# Side-chain replacements in a nanobody against a TRASH domain protein

The starting design was a 119-residue nanobody with no reliably predicted position on its target, a Planctomycetota protein annotated as containing a TRASH transcription regulator C-terminal archaeal domain. All structures and outcomes here were computed, and no affinity was measured.

Target sequence, possibly one domain of the protein: MPPQAVAQQQTMTHQPAVASSGGVINHKLCPVMGEPLGSMGDPVPVTVGGETLFVCCRGCVKKVKADPAKYFAIARNE

Starting nanobody: QVQLQESGGGLVQAGGSLRLSCAASGTDEDYVYWGWYRQAPGKQREWVAGISFYGRVVYADFVKGRFTISRDNAKNTVFLQMNSLKPEDTAVYYCNRRDYDEEDDHTPWGKGTQVTVSS

Predicted structure:
């Protein structure tokens, strides 16, 4: 049993095991406003239907939830 | 309701400079993140630069040190100093702002200010 597996497995503890396999989308820009994630502080996660994207600020969360298909498509096609 | 007014655009030769301004009215809130954006004909709006309430600045890669964003919190105003302008900088420039504490950003876009850079 490799001892490094304990440290590496700690990085996986934040993924929801029960959620769909879609998971967290890797993207660098806020899909609502277009600026880099982190420019307004910590990116804010938004989860819809078992998938998660990030926005630049709390002011973008409601826009994503009102039209998730649009913003998830933007995040995926970055 | 918050209104944004951009100004300072114009026609300049390549290599020239312009200073853009954008003022917010209809609010006394200054705890906001400001951004500059631009839209060329037939293209989508793209982010240019941002500035936090505390003055931390971030620029799009294409800026390459040519532009400087700044803000005046007392006047609810953001600026973009644009130097070494290129024809590809030709666009309508817009500002926008977002409150750090608000879940819903309803600030409408202004009319923008046209920047035209001739070769």
């Amino acid at each position: 049993m490799p001892p490094q597996a304990v440290a590496q497995q700690q990085t996986m503890t934040h993924q929801p095991a029960v959620a769909s396999s879609g998971g967290v989308i890797n993207h660098k820009l806020c899909p609502v406003m277009g600026e880099p994630l982190g420019s307004m502080g910590d990116p804010v996660p938004v989860t819809v239907g078992g998938e998660t994207l990030f926005v630049c600020c709390r002011g973008c969360v409601k826009k994503v939830k009102a039209d998730p298909a649009k913003y998830f498509a933007i995040a995926r096609n970055e | 309701q918050v209104q944004l007014q951009e100004s300072g655009g114009g026609l300049v030769q390549a290599g020239g400079s312009l200073r853009l301004s954008c003022a917010a009215s209809g609010t006394d809130e200054d705890y906001v993140y400001w951004g500059w954006y631009r839209q060329a004909p037939g293209k989508q709006r793209e982010w240019v630069a941002g500035i936090s309430f505390y003055g931390r600045v971030v620029y799009a890669d294409f800026v390459k040190g040519r532009f400087t964003i700044s803000r005046d919190n007392a006047k609810n105003t953001v600026f973009l100093q644009m130097n070494s302008l290129k024809p590809e900088d030709t666009a309508v420039y817009y500002c926008n702002r977002r409150d750090y504490d608000e879940e819903d950003d309803h600030t409408p876009w202004g009319k923008g200010t046209q920047v035209t850079v001739s070769s």

Residues are numbered sequentially along each chain, without an antibody numbering scheme. Each candidate was made from, and compared with, the parent sequence, meaning the best design up to that point.

## Candidate 1: R56G, R98Y and E103S

After R56G, R98Y and E103S, the binder was predicted to hold the target more loosely than the parent sequence did. These replacements removed charges from its CDR2 and CDR3 loops. Neither design docked convincingly, so no particular contact could be blamed.

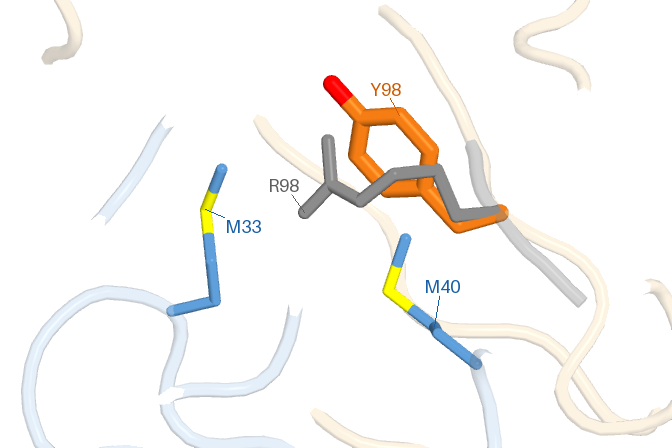
R98Y near target Met33 and Met40, with the old binder laid onto the new pose, the old side chain gray, the new one orange and target residues blue. In every panel, a dashed line is a polar contact in that particular model; the text counts only contacts that most of the models share.

## Candidate 2: Y33I, R56F and E103T

Y33I, R56F and E103T probably impaired binding, according to the prediction. The binder traded a CDR1 ring for a branched hydrocarbon, a CDR2 charge for a ring and a CDR3 acid for a hydroxyl. Its placement remained uncertain.

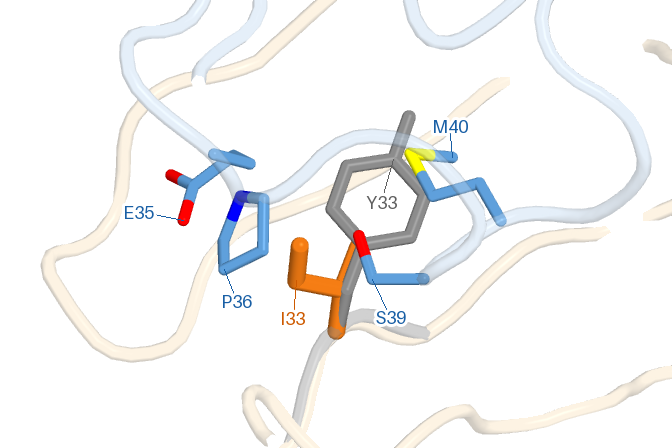
Y33I near target Glu35, Pro36, Ser39 and Met40, with the old binder overlaid on the new pose.

## Candidate 3: Y33G, R98P and D104N

Y33G, R98P and D104N rendered the nanobody a weaker predicted binder. Glycine loosens a backbone and proline constrains it, so the loops may have changed shape, but there was no trustworthy complex in which to check.

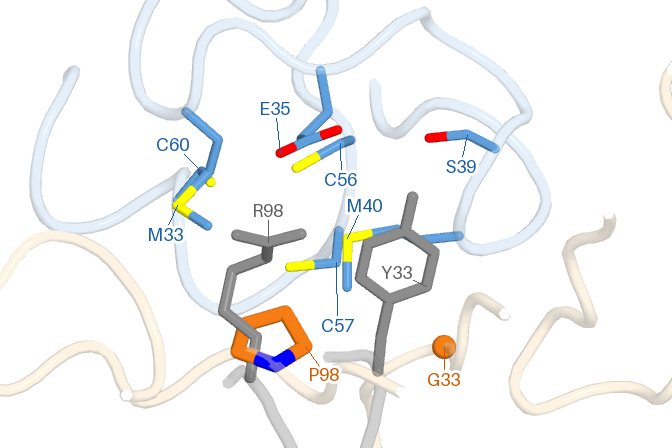
R98P and Y33G, with target residues including Met33, Glu35 and Met40.

## Candidate 4: Y33E, D104Y and D105Q

The Y33E, D104Y and D105Q mutant looked like a step backward in the model. It added an acid to CDR1 and removed two from CDR3 without finding a definite site on the target.

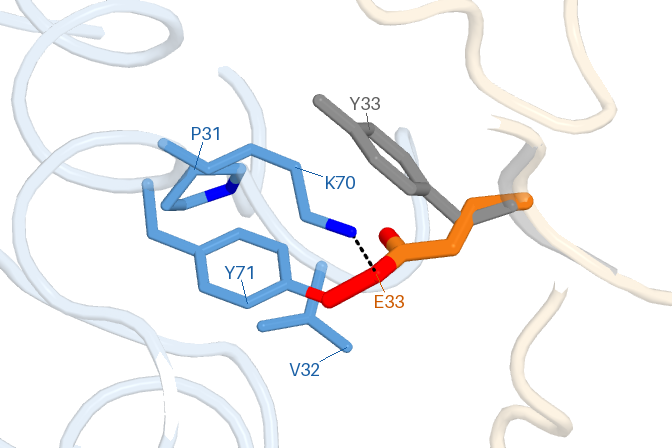
Y33E near target Pro31, Val32, Lys70 and Tyr71, with the old binder overlaid on the new pose.

## Candidate 5: V58N, R98K and Y100F

For V58N, R98K and Y100F, the computed effect on binding was negative. The CDR2 replacement added polarity, while the CDR3 pair conserved a positive charge and a ring. With docking still unresolved, the cause was unclear.

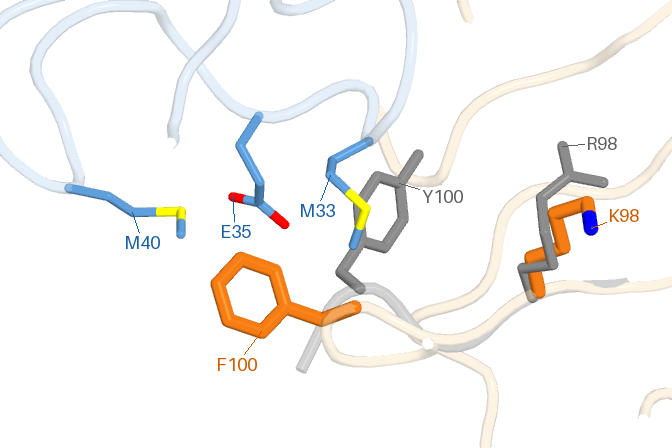
R98K and Y100F near target Met33, Glu35 and Met40, with the old binder overlaid on the new pose.

## Candidate 6: H106Y

With H106Y, binding was expected to persist unchanged. Exchanging one ring for another late in CDR3 left the binder's position undetermined.

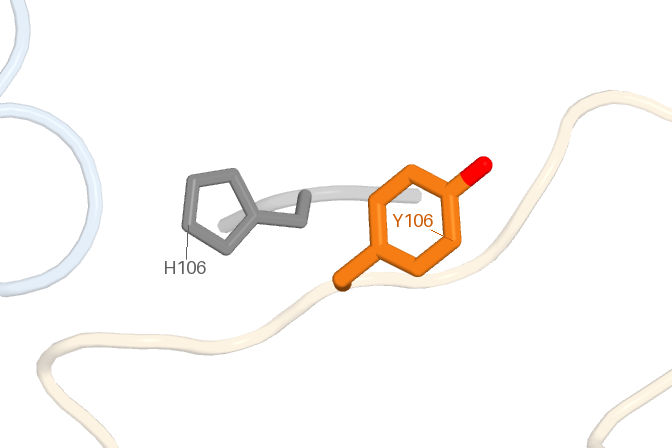
H106Y, with no target residue close enough to draw.

## Candidate 7: Y33K, R98L and D104E

After Y33K, R98L and D104E, the modelled grip on the target was looser, and again no credible complex emerged. Every unfavorable candidate so far had replaced binder Tyr33 or Arg98, although never alone, which only suggested that these residues mattered.

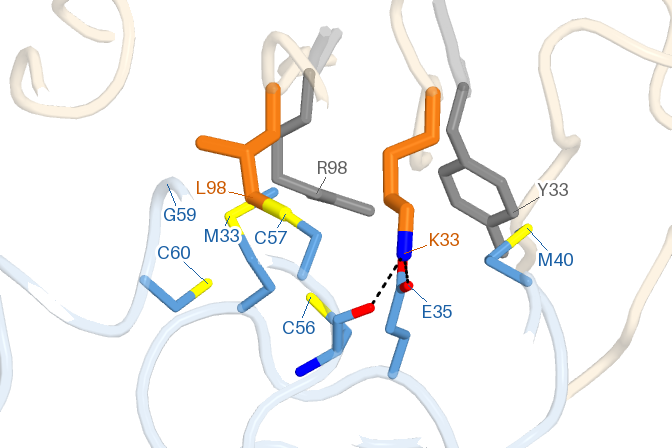
R98L and Y33K, with target residues including Met33, Glu35 and Met40.

## Candidate 8: Y100Q

Y100Q probably made no difference to predicted binding. Since neither design had a settled orientation, this said little about what the CDR3 ring could contribute to a formed interface.

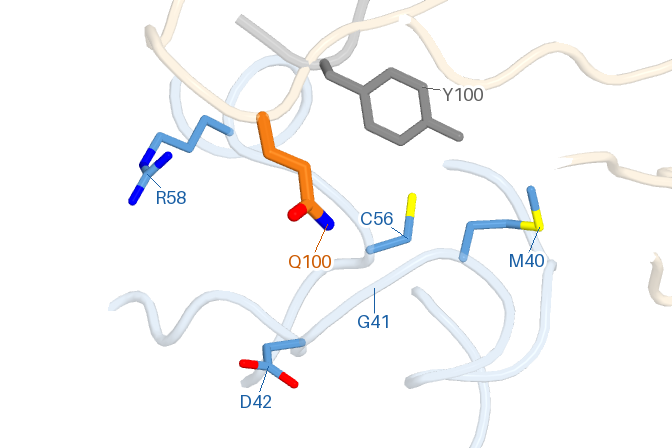
Y100Q, with target Met40, Gly41, Asp42, Cys56 and Arg58.

## Candidate 9: E103D, D104I and H106E

E103D, D104I and H106E made the nanobody a far stronger predicted binder, and this candidate became the parent sequence. For the first time, the model placed it confidently.

In CDR3, binder Asp103 formed a salt bridge with target Lys62. Binder Ile104 lay against target Met33, Gly59 and Lys63, and its backbone hydrogen-bonded to that of Gly59. Binder Glu106 made no lasting contact.

Isoleucine plausibly suited the methionine and the hydrocarbon stem of the lysine better than aspartate, which is costly to bury. Because the replacements arrived together, however, none could be credited alone.

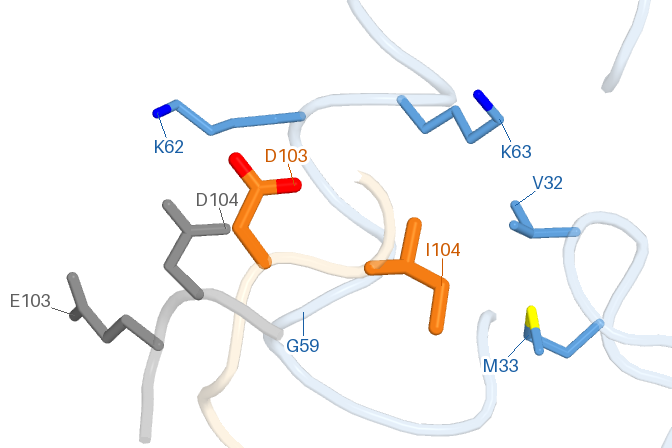
D104I and E103D near target Met33, Gly59, Lys62 and Lys63, with the old binder overlaid on the new pose.

## Candidate 10: V32Y

The V32Y mutant looked like a wash in the prediction and was not kept. Neither valine nor tyrosine at this CDR1 position engaged the target consistently, so the larger side chain apparently had nothing to act on.

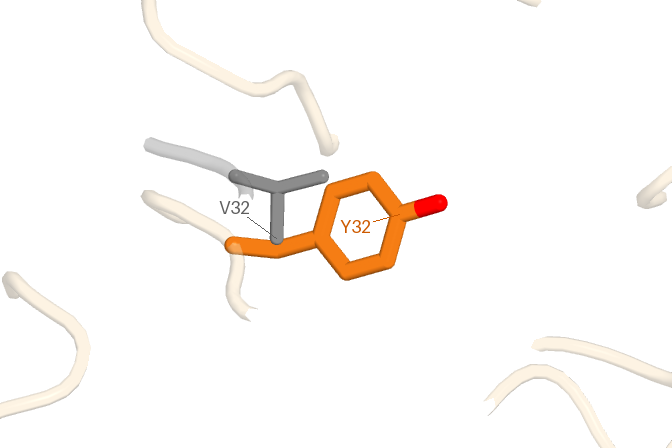
V32Y, with no target residue within drawing range.

## Candidate 11: Y33A, V57Q and Y100F

For Y33A, V57Q and Y100F, computed binding fell below that of the parent sequence. Binder Tyr33 had covered target Glu35, Ser39 and Met40, whereas alanine reached only Met40. Binder position 57 made no stable contact in either form.

Binder Tyr100 had rested against target Met40, Gly41, Val44, Cys57 and Arg58. It had also hydrogen-bonded to the backbone of target Asp42 and, through its own backbone, to those of Arg58 and Gly59. Phenylalanine merely grazed Arg58.

The whole binder shifted. Its Trp47 left target Gly34, its Ser52 and Phe53 met target Met40, and its Val58 settled on target Ser39. Losing a ring at one position and a hydroxyl at another may have unseated it, but the effects could not be separated.

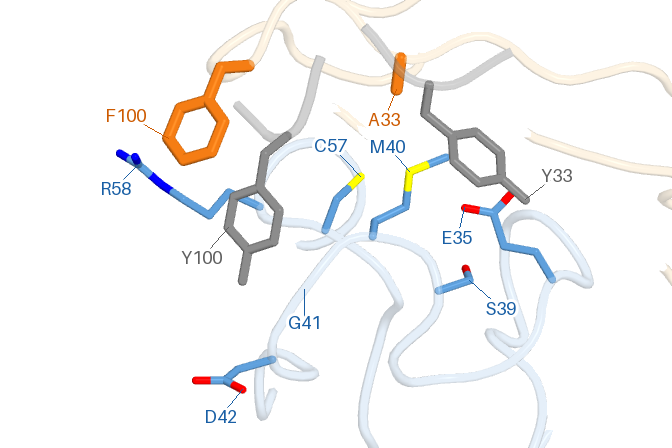
Y100F and Y33A, with target residues including Glu35, Ser39, Met40, Asp42 and Arg58.

## Candidate 12: V58W

With V58W, binding was expected to strengthen, and the replacement was carried forward. In CDR2, valine had only brushed target Pro36 and Ser39. Tryptophan packed against both and also reached target Gly38. Proline and glycine offer surfaces on which a flat ring can lie, so the broad indole probably covered a loop that valine was too small to use.

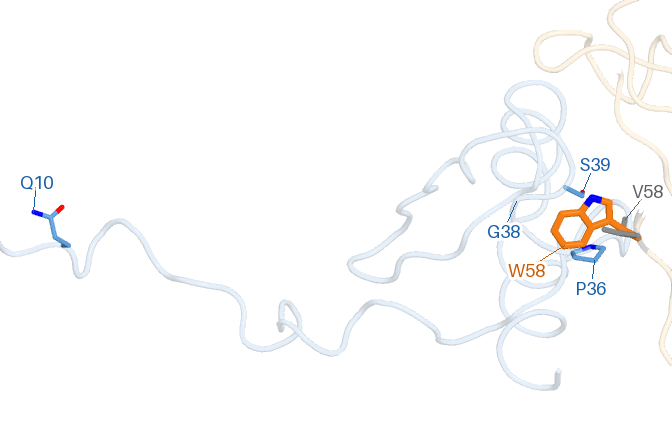
V58W, with target Gln10, Pro36, Gly38 and Ser39.

## Candidate 13: E106Y

After E106Y, the binder was predicted to hold on about as tightly as before, and glutamate stayed. Neither side chain maintained contact with the target, suggesting that this CDR3 position lay outside the working interface.

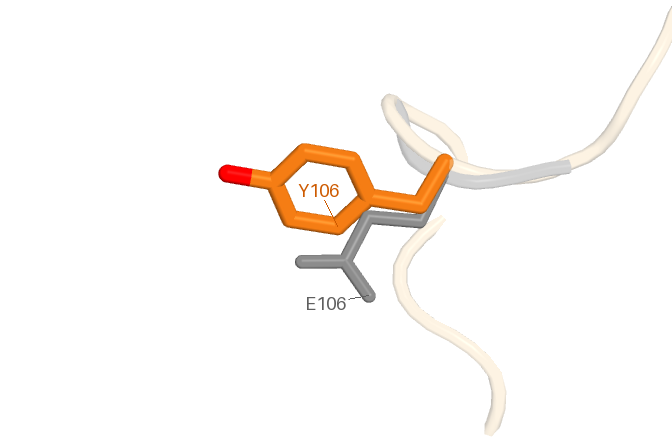
E106Y, with no target residue near enough to show.

## Candidate 14: Y100K

Y100K probably left binding unchanged in the model, and it was not adopted. Lysine kept the backbone hydrogen bonds to target Arg58 and Gly59 but lost the tyrosine's packing and its bond to target Asp42. Binder Tyr33 also lost touch with target Glu35. The contacts did not explain why these losses cost so little.

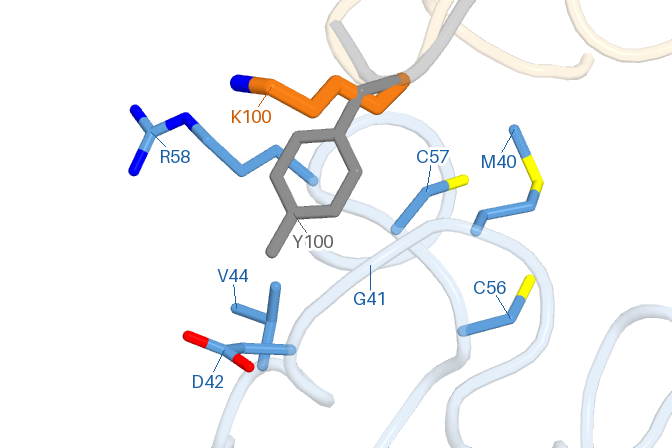
Y100K, with target residues including Met40, Asp42, Val44 and Arg58.

## Candidate 15: Y100R, I104P and D105N

Y100R, I104P and D105N rendered predicted binding weaker. Binder Arg100 kept much of the tyrosine's role, touching target Met40, Gly41 and Cys57 and hydrogen-bonding to the backbones of Met40, Asp42, Arg58 and Gly59.

Binder Pro104 packed against target Met33 and Cys60 but lost Lys63 and the backbone bond to Gly59, as fits a residue with no amide hydrogen. Binder Asn105 still touched target Lys63, with a hydrogen bond replacing the aspartate's salt bridge.

Elsewhere, binder Asp103 lost its salt bridge to target Lys62, and binder Tyr33 slipped off target Glu35 and Ser39. Weaker attachment to the target's lysine-bearing helix was a plausible cause, though no replacement was isolated.

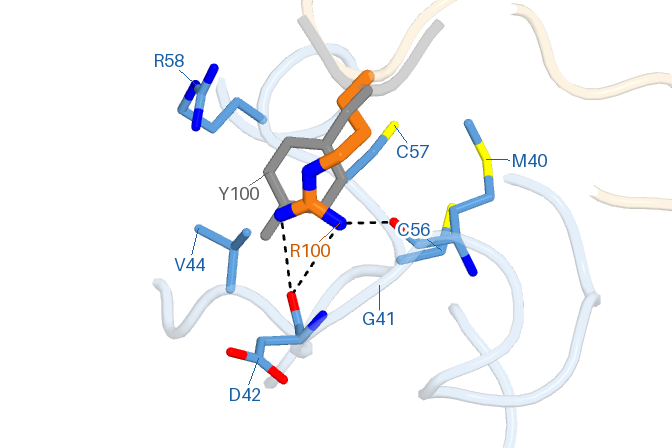
Y100R, with target residues including Met40, Gly41, Asp42, Cys57 and Arg58.

## Candidate 16: V32Y, D99N and D101Y

The V32Y, D99N and D101Y mutant looked like an improvement in the prediction and became the parent sequence. Binder Tyr32 still had no steady partner, and Asn99 only skimmed target Met40, as the aspartate had. Binder Tyr101 packed against target Arg58, where Asp101 had formed a salt bridge.

Aromatic rings can pair well with arginine, and removing two acids may have eased repulsion within the acidic CDR3. V32Y had been neutral alone, which pointed toward the CDR3 pair without distinguishing between them.

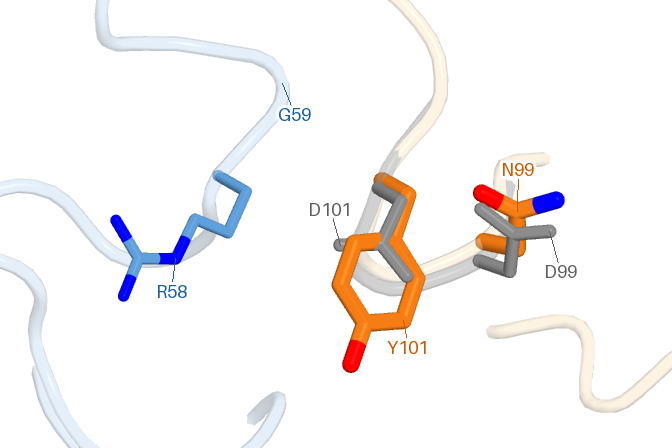
D101Y and D99N, with target Arg58 and Gly59.

## Candidate 17: Y100Q

For Y100Q, the computed effect on this parent sequence was negative, so tyrosine stayed. Glutamine retained the backbone bonds to target Arg58 and Gly59, but gave up the bond to Asp42 and the packing against Met40, Gly41, Val44, Cys57 and Arg58.

The same replacement had been neutral before the binder had a defined site. Lost packing may have mattered here, but lysine had shed the same contacts without penalty in an earlier parent sequence, so packing alone could not explain the result.

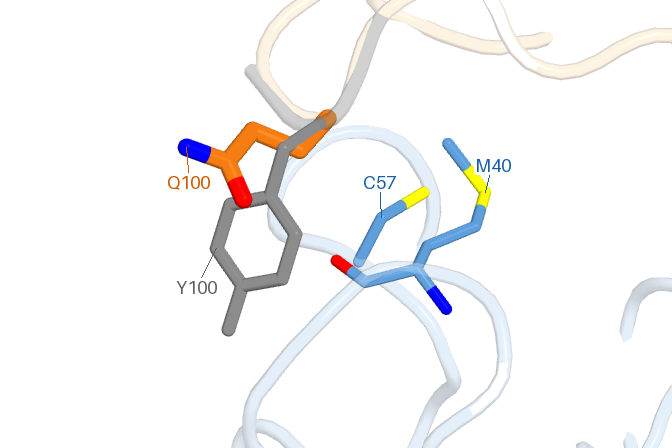
Y100Q near target Met40 and Cys57, with the old binder overlaid on the new pose.

## The final design

Candidate 16 was the best overall, with a confidently modelled interface and far better predicted binding than the start. It carried V32Y, V58W, D99N, D101Y, E103D, D104I and H106E.

Final sequence: QVQLQESGGGLVQAGGSLRLSCAASGTDEDYYYWGWYRQAPGKQREWVAGISFYGRVWYADFVKGRFTISRDNAKNTVFLQMNSLKPEDTAVYYCNRRNYYEDIDETPWGKGTQVTVSS

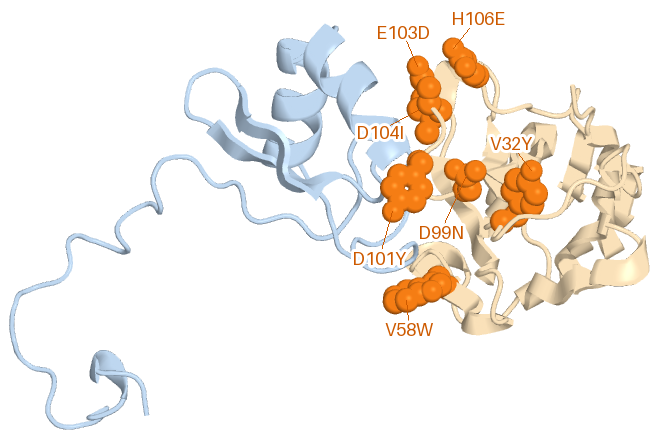
The final complex, with the target pale blue, the binder pale orange and side chains that differ from the start as orange spheres.

## What the predictions favored against this target

The predictions favored aromatic and other large side chains over the target's loop from Met33 to Met40. Binder Trp58, the only gain traced to a single replacement, covered target Pro36 and Ser39. Binder Tyr33 packed on target Met40 and hydrogen-bonded to its backbone, while binder Arg98 lay against both methionines and formed a salt bridge with target Glu35. The framework contributed too: Tyr37 and Trp109 touched target Met33, Tyr37 hydrogen-bonded to Glu35, and Trp47 spanned Gly34 to Pro36.

Along the target's helix, the preferred CDR3 had a ring at 101 against Arg58, acids at 103 and 105 for Lys62 and Lys63, and a hydrophobic residue at 104 with its backbone free to bond to Gly59. Tyrosine at binder position 100 linked loop and helix, although lysine was tolerated once.

The models argued against glutamine at binder position 100 once the interface had formed. Less certainly, because these changes came in groups, they disfavored proline at 104, removing the charge at 105, and replacing Tyr33 or Arg98. Single replacements at binder positions 32 and 106 offered no predicted benefit.